# Designing a minibinder against an AMMECR1 domain-containing protein

The target, an AMMECR1 domain-containing protein from Acidobacteriota: MPITLDEAAELEISLSVLSPLRTVQPERVEVGRHGLLVSLHQHRGLLLPQVPIEHGWDRITFLEQTCRKAGLPADAWRAGAQIEVFTAEVFGDRDRD

The starting design, a 70-residue minibinder: MRKLTFVIEKEGDYAYAKAYLNLTDGSVIEIEYAKKNPTREDYYELLKEIRRVIEEEAKKGRLVLRKPPF

Predicted structure:
Amino acid sequence: MPITLDEAAELEISLSVLSPLRTVQPERVEVGRHGLLVSLHQHRGLLLPQVPIEHGWDRITFLEQTCRKAGLPADAWRAGAQIEVFTAEVFGDRDRD
Amino acid sequence: MRKLTFVIEKEGDYAYAKAYLNLTDGSVIEIEYAKKNPTREDYYELLKEIRRVIEEEAKKGRLVLRKPPF
């Protein structure tokens, strides 16, 4: 269903500006600090740092869900998939500097 | 409150974004951004433009958002 102008006006719109990606071992992923990019061949999935916090996920679940976002098996992070982390700076359209 | 987040990736000196807004007729509006070393003000200008497009299409009754991730 289409959204109304009033609903659109209620949206919080933001940009997440990612740091350069770096490859890490899965043990180095920090929930609450890092976003994840998981890739294997043409499959790529990215989840932002706030996602595991919002869902209450631990590190393993974060890795599994990022694999699923990439269209990969949930355990691809254990072998085969490249694991990259990043941090994000967030700009909101109603922020004031 | 619903949230809509756009992702900016950096490669070298450039910041890039590509996002799609879904419309009721099944078509999409592509939002594409590429700029060398953008400033904070550049990011706020991009947000203003995104807000404008979203509100314009919602006013026309044409904008559909994906199921919210929130």

The site centered on a target strand running from Glu12 to Leu18. The binder's first strand paired with it through backbone hydrogen bonds, while the binder's helix lay across the target's Ile13, Leu15 and Phe91. A binder loop met the target's N-terminus at Ile3.

All structures and outcomes here were computed, with each mutant judged by how well its interface was predicted to form. Each was built on the best design so far, the parent. Mutated residues belong to the binder, and the contacts named for them belong to the target.

1. The first mutant combined Leu47 to Ile, Ala58 to Leu and Lys59 to Ile. Leu47 had covered the target's Ile13 through Leu15 and Phe91 through Asp93, Ala58 had touched Ile3, and Lys59 Leu5. The predicted effect was negative. Leu58 reached Ala8, but Ile47 lost Ser14 and Ile59 had no stable partner. Binder Leu63 also lost its backbone bond to target Ile3, so the changes may have loosened that end of the interface.

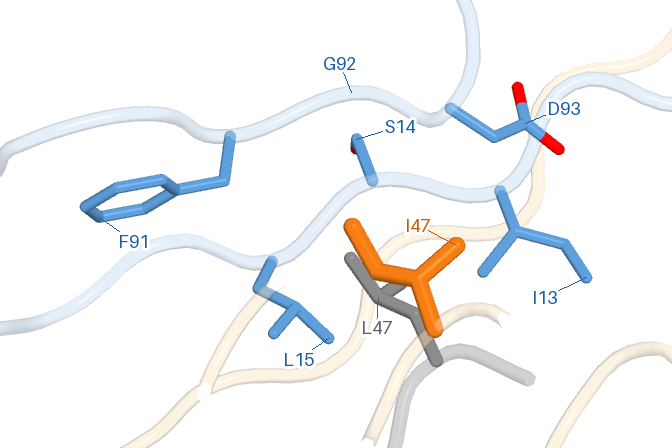
Leu47 to Ile near target Ile13, Leu15 and Phe91, with the old side chain gray, the new one orange and target residues blue. Dashes in these pictures mark polar contacts in a single prediction; some don't hold up in repeat predictions, and the text doesn't count them.

2. Next came Val7 to Ser, Ile8 to Ser, Leu46 to Tyr and Leu63 to Met. The originals had touched target Leu18, Leu15 and Val17, Leu15, and Ile3, respectively. This set was predicted to diminish binding. Ser7 lost Leu18, while the other three kept their partners. Small polar serines probably covered the hydrophobic target strand poorly, even with the backbone pairing intact.

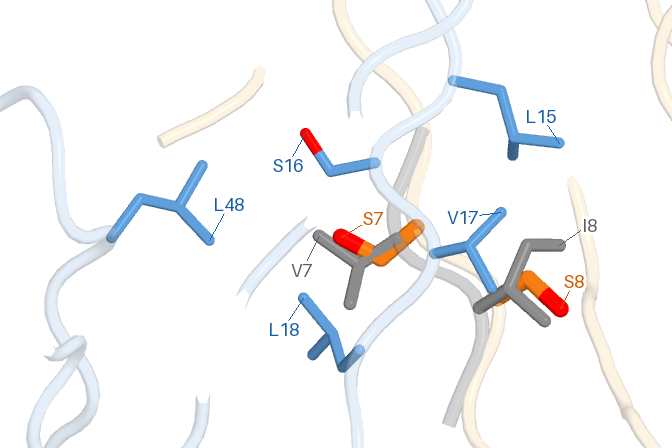
Val7 to Ser and Ile8 to Ser beside target Leu15, Val17 and Leu18.

3. Glu9 to Phe replaced a salt bridge to target Arg44, Leu47 to Val shortened a central helix residue, and Leu65 to Ile altered a contact with Ile3 and Leu11. Predicted binding was about unchanged. Phe9 settled against Leu18 and Leu46, Val47 kept only Leu15, Phe91 and Asp93, and Ile65 only Ile3. Gains and losses may have cancelled.

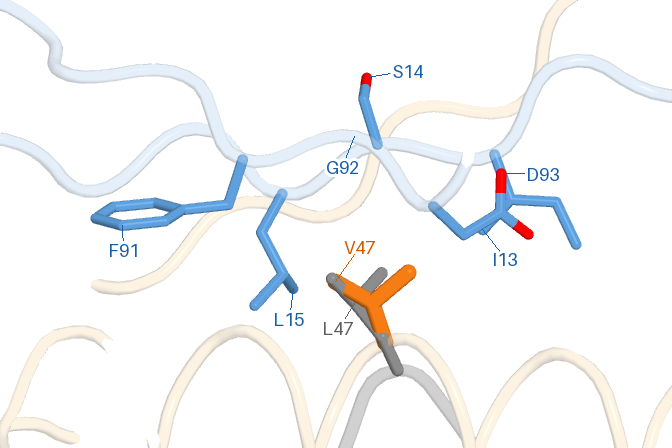
Leu47 to Val near target Ile13, Leu15, Phe91 and Asp93.

4. This mutant carried Lys3 to Leu, Tyr43 to Phe, Tyr44 to Ile and Leu63 to Tyr. Lys3 had rested on target Glu12, Tyr43 on Leu15, Val17 and Phe91, Tyr44 on Phe91, and Leu63 on Ile3. Together they had a negative predicted effect. Of the four, only Ile44 lost its partner, suggesting that a short branched side chain could not replace the ring against Phe91.

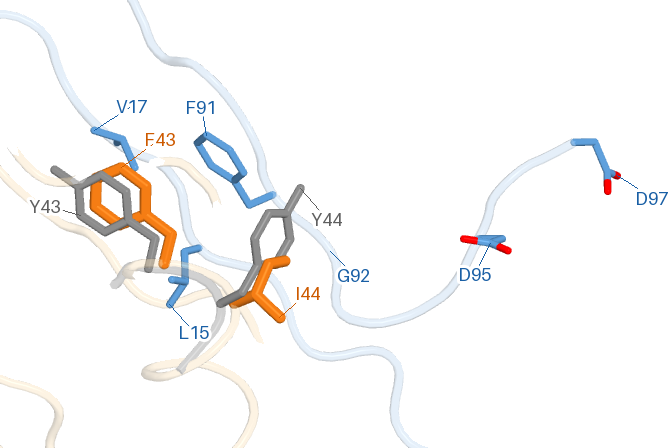
Tyr43 to Phe and Tyr44 to Ile near target Leu15, Val17 and Phe91.

5. Arg2 to Ile and Ile8 to Val changed two residues that bonded to the target strand's backbone and touched Leu11 and the Leu15–Val17 pair, respectively. The predicted effect was neutral. All those contacts survived, presumably because backbone bonds need no particular side chain and valine remained hydrophobic enough.

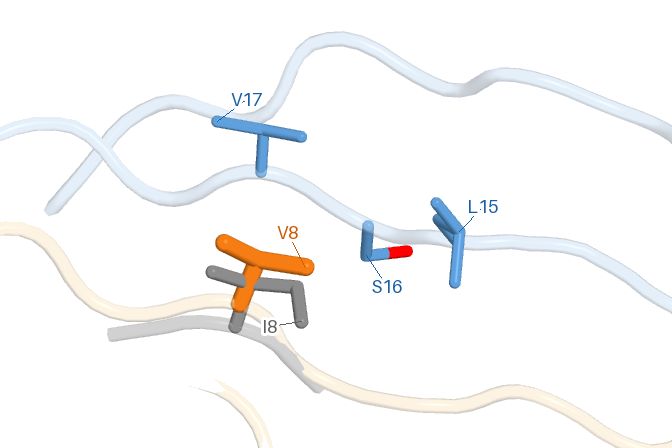
Ile8 to Val beside target Leu15, Ser16 and Val17.

6. Lys10 to Leu, Arg40 to Pro and Leu65 to Ile came together. Lys10 had touched target Val17, Arg40 had touched Phe91 and formed a salt bridge with Glu89, and Leu65 had met Ile3 and Leu11. Little changed in predicted binding. Leu10 added a backbone bond to Leu18, Pro40 kept Phe91, and Ile65 lost Leu11. The Glu89 bridge appeared dispensable.

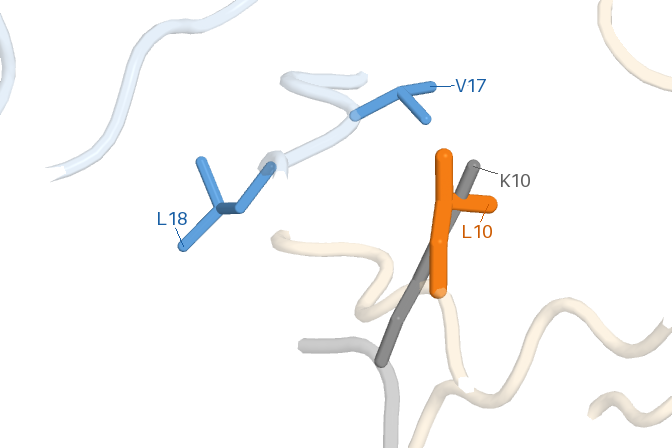
Lys10 to Leu beside target Val17 and Leu18.

7. Arg2 to Met was paired with Leu46 to Ala, at positions touching target Leu11 and Leu15, respectively. The pair was predicted to diminish binding. Met2 preserved the old contacts, but Ala46 only grazed Leu15. Since position 2 had tolerated isoleucine, lost hydrophobic bulk at 46 was the likelier cause.

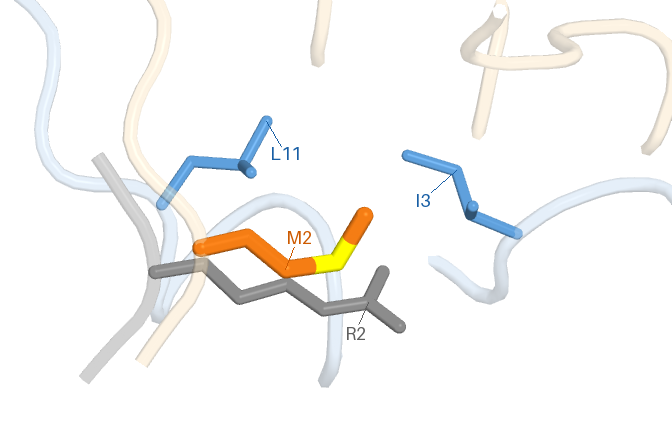
Arg2 to Met near target Ile3 and Leu11.

8. Phe6 to Tyr and Lys18 to Arg joined Glu9 to Phe and Leu65 to Ile. Phe6 had touched target Ile13 and bonded to the backbone of Ser14 and Ser16, while Lys18 had no steady partner. Glu9 had bridged to Arg44, and Leu65 had met Ile3 and Leu11. The predicted effect was positive, and this became the parent. Tyr6 kept its contacts, Arg18 made none, and Ile65 held only Ile3. Phe9 covered Leu18 and Leu46, a plausible hydrophobic gain, although its presence in the neutral third mutant left the credit uncertain.

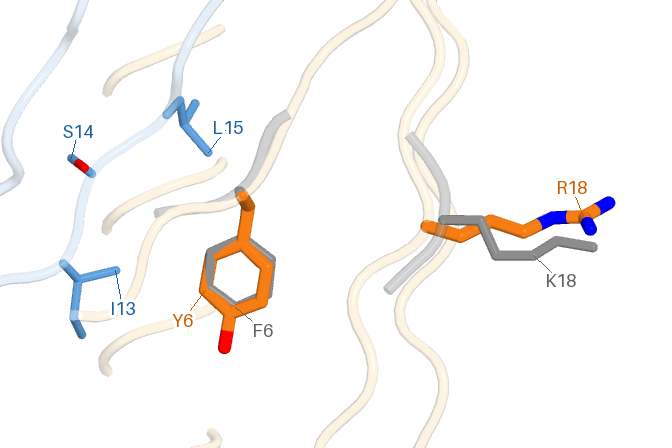
Phe6 to Tyr and Lys18 to Arg, shown with target Ile13, Ser14 and Leu15.

9. On that parent came Met1 to Gly, Ile8 to Val and Pro69 to Ser. Met1 had brushed target Glu10, Ile8 had lain on Leu15 and Val17, and Pro69 had grazed Lys69. The trio was predicted to boost binding and was carried forward. Gly1 remained peripheral and Val8 kept its partners. Ser69 made a backbone hydrogen bond to target Lys69, which may have helped anchor the binder's tail.

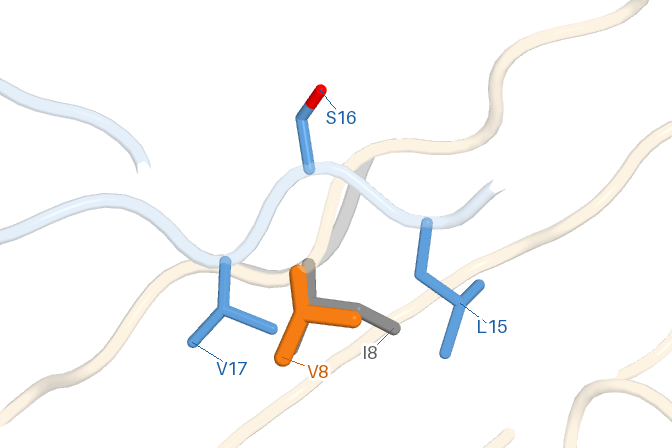
Ile8 to Val alongside target Leu15 and Val17.

10. Arg40 to Pro was combined with Glu41 to Asp. Arg40 had engaged target Glu89 and Phe91, and Glu41 had no stable contact. Their predicted effect was positive, making this the new parent. Pro40 kept Phe91, Asp41 formed a salt bridge with Arg96, and binder Tyr44 gained a hydrogen bond to Asp95. Securing the target's charged C-terminal tail probably outweighed losing Glu89.

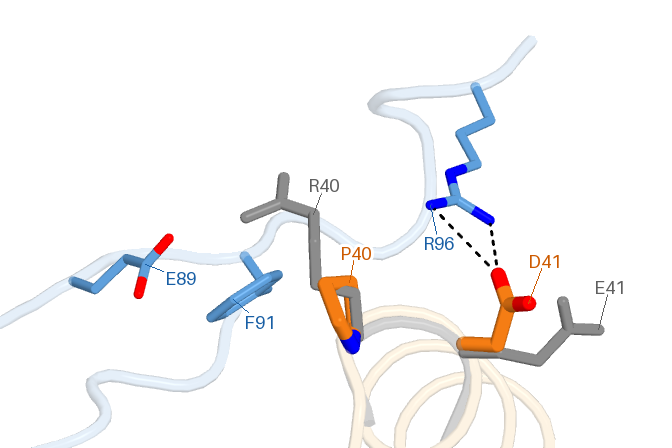
Arg40 to Pro and Glu41 to Asp near target Glu89, Phe91 and Arg96.

11. The next mutations were Arg2 to Ile, Tyr43 to Arg and Arg51 to Gln. Arg2 had bonded to the backbone of target Glu12, and Tyr43 had covered Leu15, Val17 and Phe91. Arg51 had touched Ile13, bonded to the backbone of Ala8 and Leu11, and formed a salt bridge with Asp93. The predicted effect was strongly negative, and the binder could not be placed reliably. Putting a charge on a hydrophobic patch and removing the arginine's network were both plausible causes.

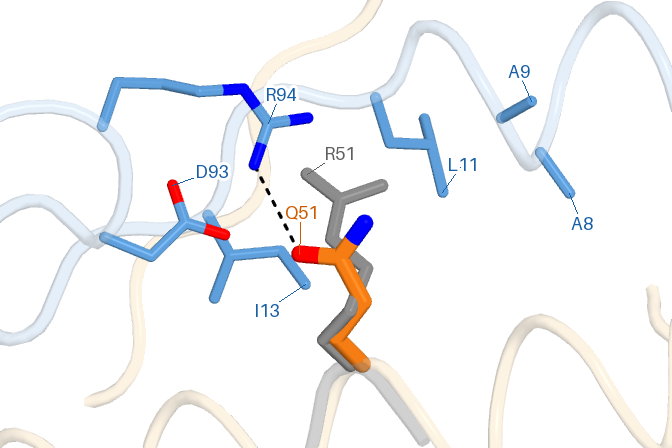
Arg51 to Gln near target Ala8, Leu11, Ile13 and Asp93.

12. Another mutant combined Lys3 to Val, Tyr44 to Arg, Arg51 to Glu and Leu63 to Phe. Lys3 had touched target Glu12, Tyr44 Phe91, Asp95 and Arg96, and Leu63 Ile3, while Arg51 had linked Ala8, Leu11 and Asp93. It was predicted to diminish binding sharply. Val3 and Phe63 held their partners, but Arg44 merely brushed Asp95 and the bridge to Arg96 disappeared. Glu51 lost the hydrogen bonds and faced Asp93, probably turning attraction into repulsion.

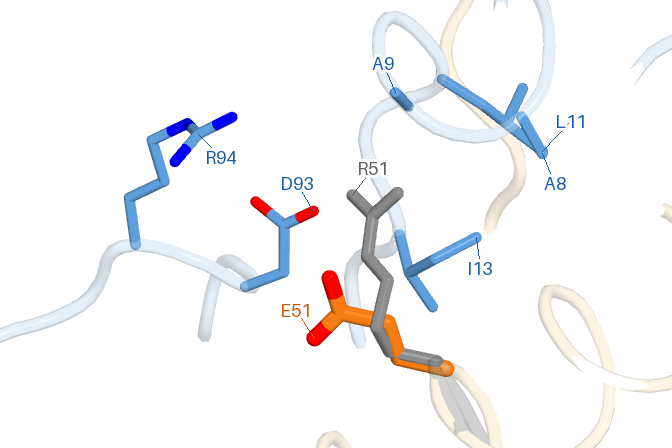
Arg51 to Glu near target Ala8, Leu11 and Asp93.

13. Tyr6 to Phe and Val8 to Ile restored starting residues opposite target Ile13, Leu15 and Val17, while Val28 to Pro changed a position with no steady target contact. The result was a large negative predicted effect. Both restored residues kept their partners, so the contacts explained little. Proline, which lacks a backbone NH, may have disrupted the binder's third strand.

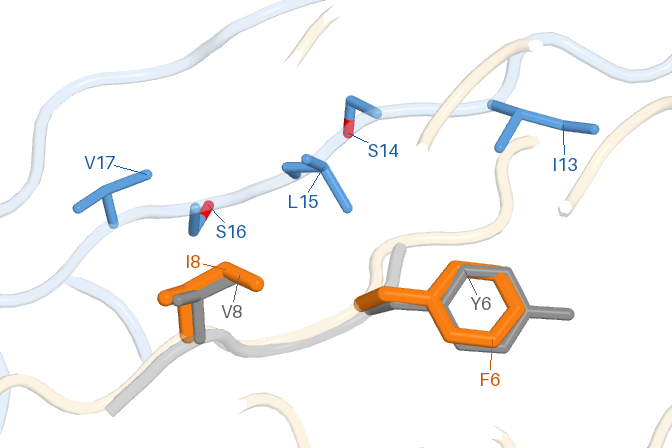
Tyr6 to Phe and Val8 to Ile along target Ile13 through Val17.

14. Lys3 to Asp, Tyr6 to His, Arg51 to Asn and Lys59 to Arg altered contacts with target Glu12, the Ile13 stretch, the Ala8–Leu11–Asp93 cluster and Leu5, respectively. These were predicted to diminish binding greatly. The binder shifted, Asn51 only skimmed Ile13, and the other three had no stable partners. Asp3 may have repelled Glu12, and asparagine was probably too short and lacked the charge to replace arginine.

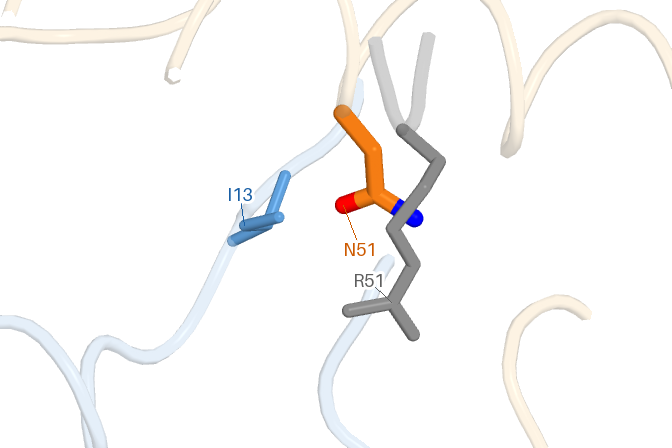
Arg51 to Asn near target Ile13, with the old binder laid onto the new pose.

15. Val7 to Leu, Lys59 to Trp and Arg62 to Ile followed. Val7 had touched target Leu18, Lys59 had touched Leu5, and Arg62 had no steady partner. The predicted effect was negligible. Leu7 moved to Leu46 and Leu48, Trp59 stayed on Leu5, and Ile62 grazed Pro2. The extra bulk apparently just traded one hydrophobic contact for another.

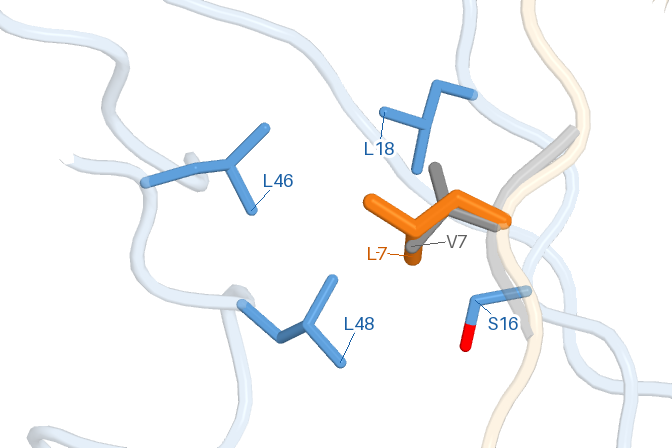
Val7 to Leu near target Leu18, Leu46 and Leu48.

16. This mutant had Ile54 to Val, Ser69 to Glu and Phe70 to Leu. Ile54 had lightly touched target Ala8, Leu11 and Ile13, Ser69 had bonded to Lys69, and Phe70 had brushed Leu47, Val51 and Lys69. Predicted binding stayed about level. Val54 rested on Ile13, Leu70 grazed Lys69, and Glu69 lost the hydrogen bond, suggesting that this bond was not essential.

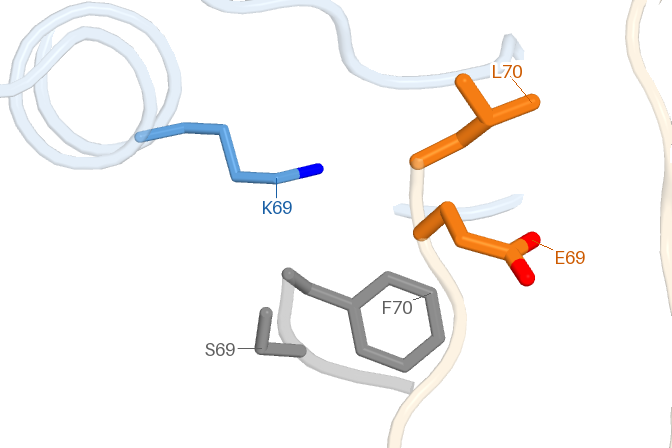
Ser69 to Glu and Phe70 to Leu near target Lys69, with the old binder laid onto the new pose.

17. Leu4 to Phe, Asp41 to Glu, Glu55 to Phe and Ser69 to Tyr came together. Leu4 had bonded to the backbone of target Glu12 and Ser14, Asp41 had bridged to Arg96, Glu55 had touched Leu5, and Ser69 had bonded to Lys69. Their predicted effect was strongly negative. Only Tyr69 lost its bond, and Phe55 even added Ala8 and Ala9. The contacts did not explain the drop, though the new rings may have crowded the binder's fold.

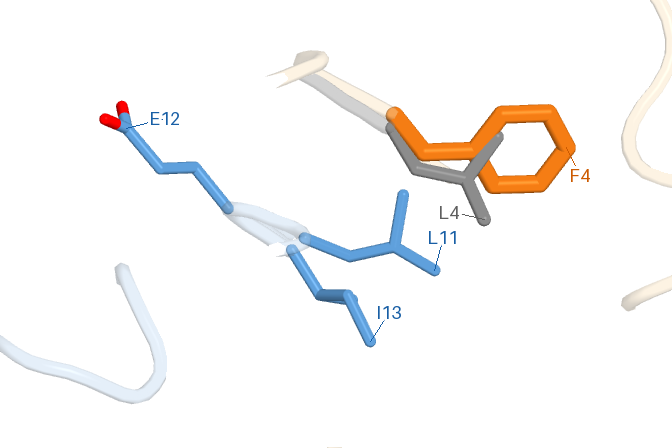
Leu4 to Phe beside target Leu11, Glu12 and Ile13.

The best design was the tenth mutant, which accumulated the mutations of mutants 8, 9 and 10. It had a confidently modelled interface and was predicted to bind far better than the start.

Its sequence: GRKLTYVVFKEGDYAYARAYLNLTDGSVIEIEYAKKNPTPDDYYELLKEIRRVIEEEAKKGRLVIRKPSF

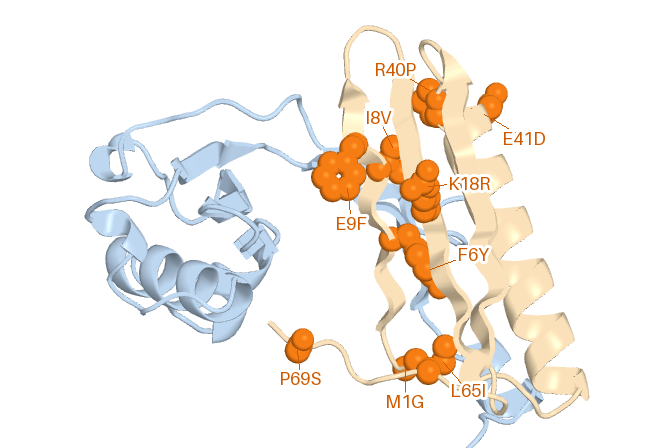
The final complex, with the target pale blue, the binder pale orange and side chains that differ from the start as orange spheres.

For this target, the predictions favored a binder strand paired with Glu12 through Leu18, using backbone bonds from binder positions 2, 4, 6 and 8. Hydrophobic side chains suited positions 7 to 9, with an aromatic ring at 6. On the binder's helix, Tyr43, Tyr44, Leu46 and Leu47 covered the target's patch around Leu15 and Phe91, while binder Leu63 and Ile65 held target Ile3.

Two charged positions completed the favored pattern: binder Asp41 facing target Arg96, and binder Arg51 reaching target Asp93 and the backbone of Ala8 and Leu11. Every mutant that replaced Arg51 fared far worse in prediction, though each carried other changes too. With the same caveat, the predictions argued against serines at binder positions 7 and 8, alanine at 46, losing the ring at 43 or 44, proline within a strand, and acidic residues facing target Glu12 or Asp93.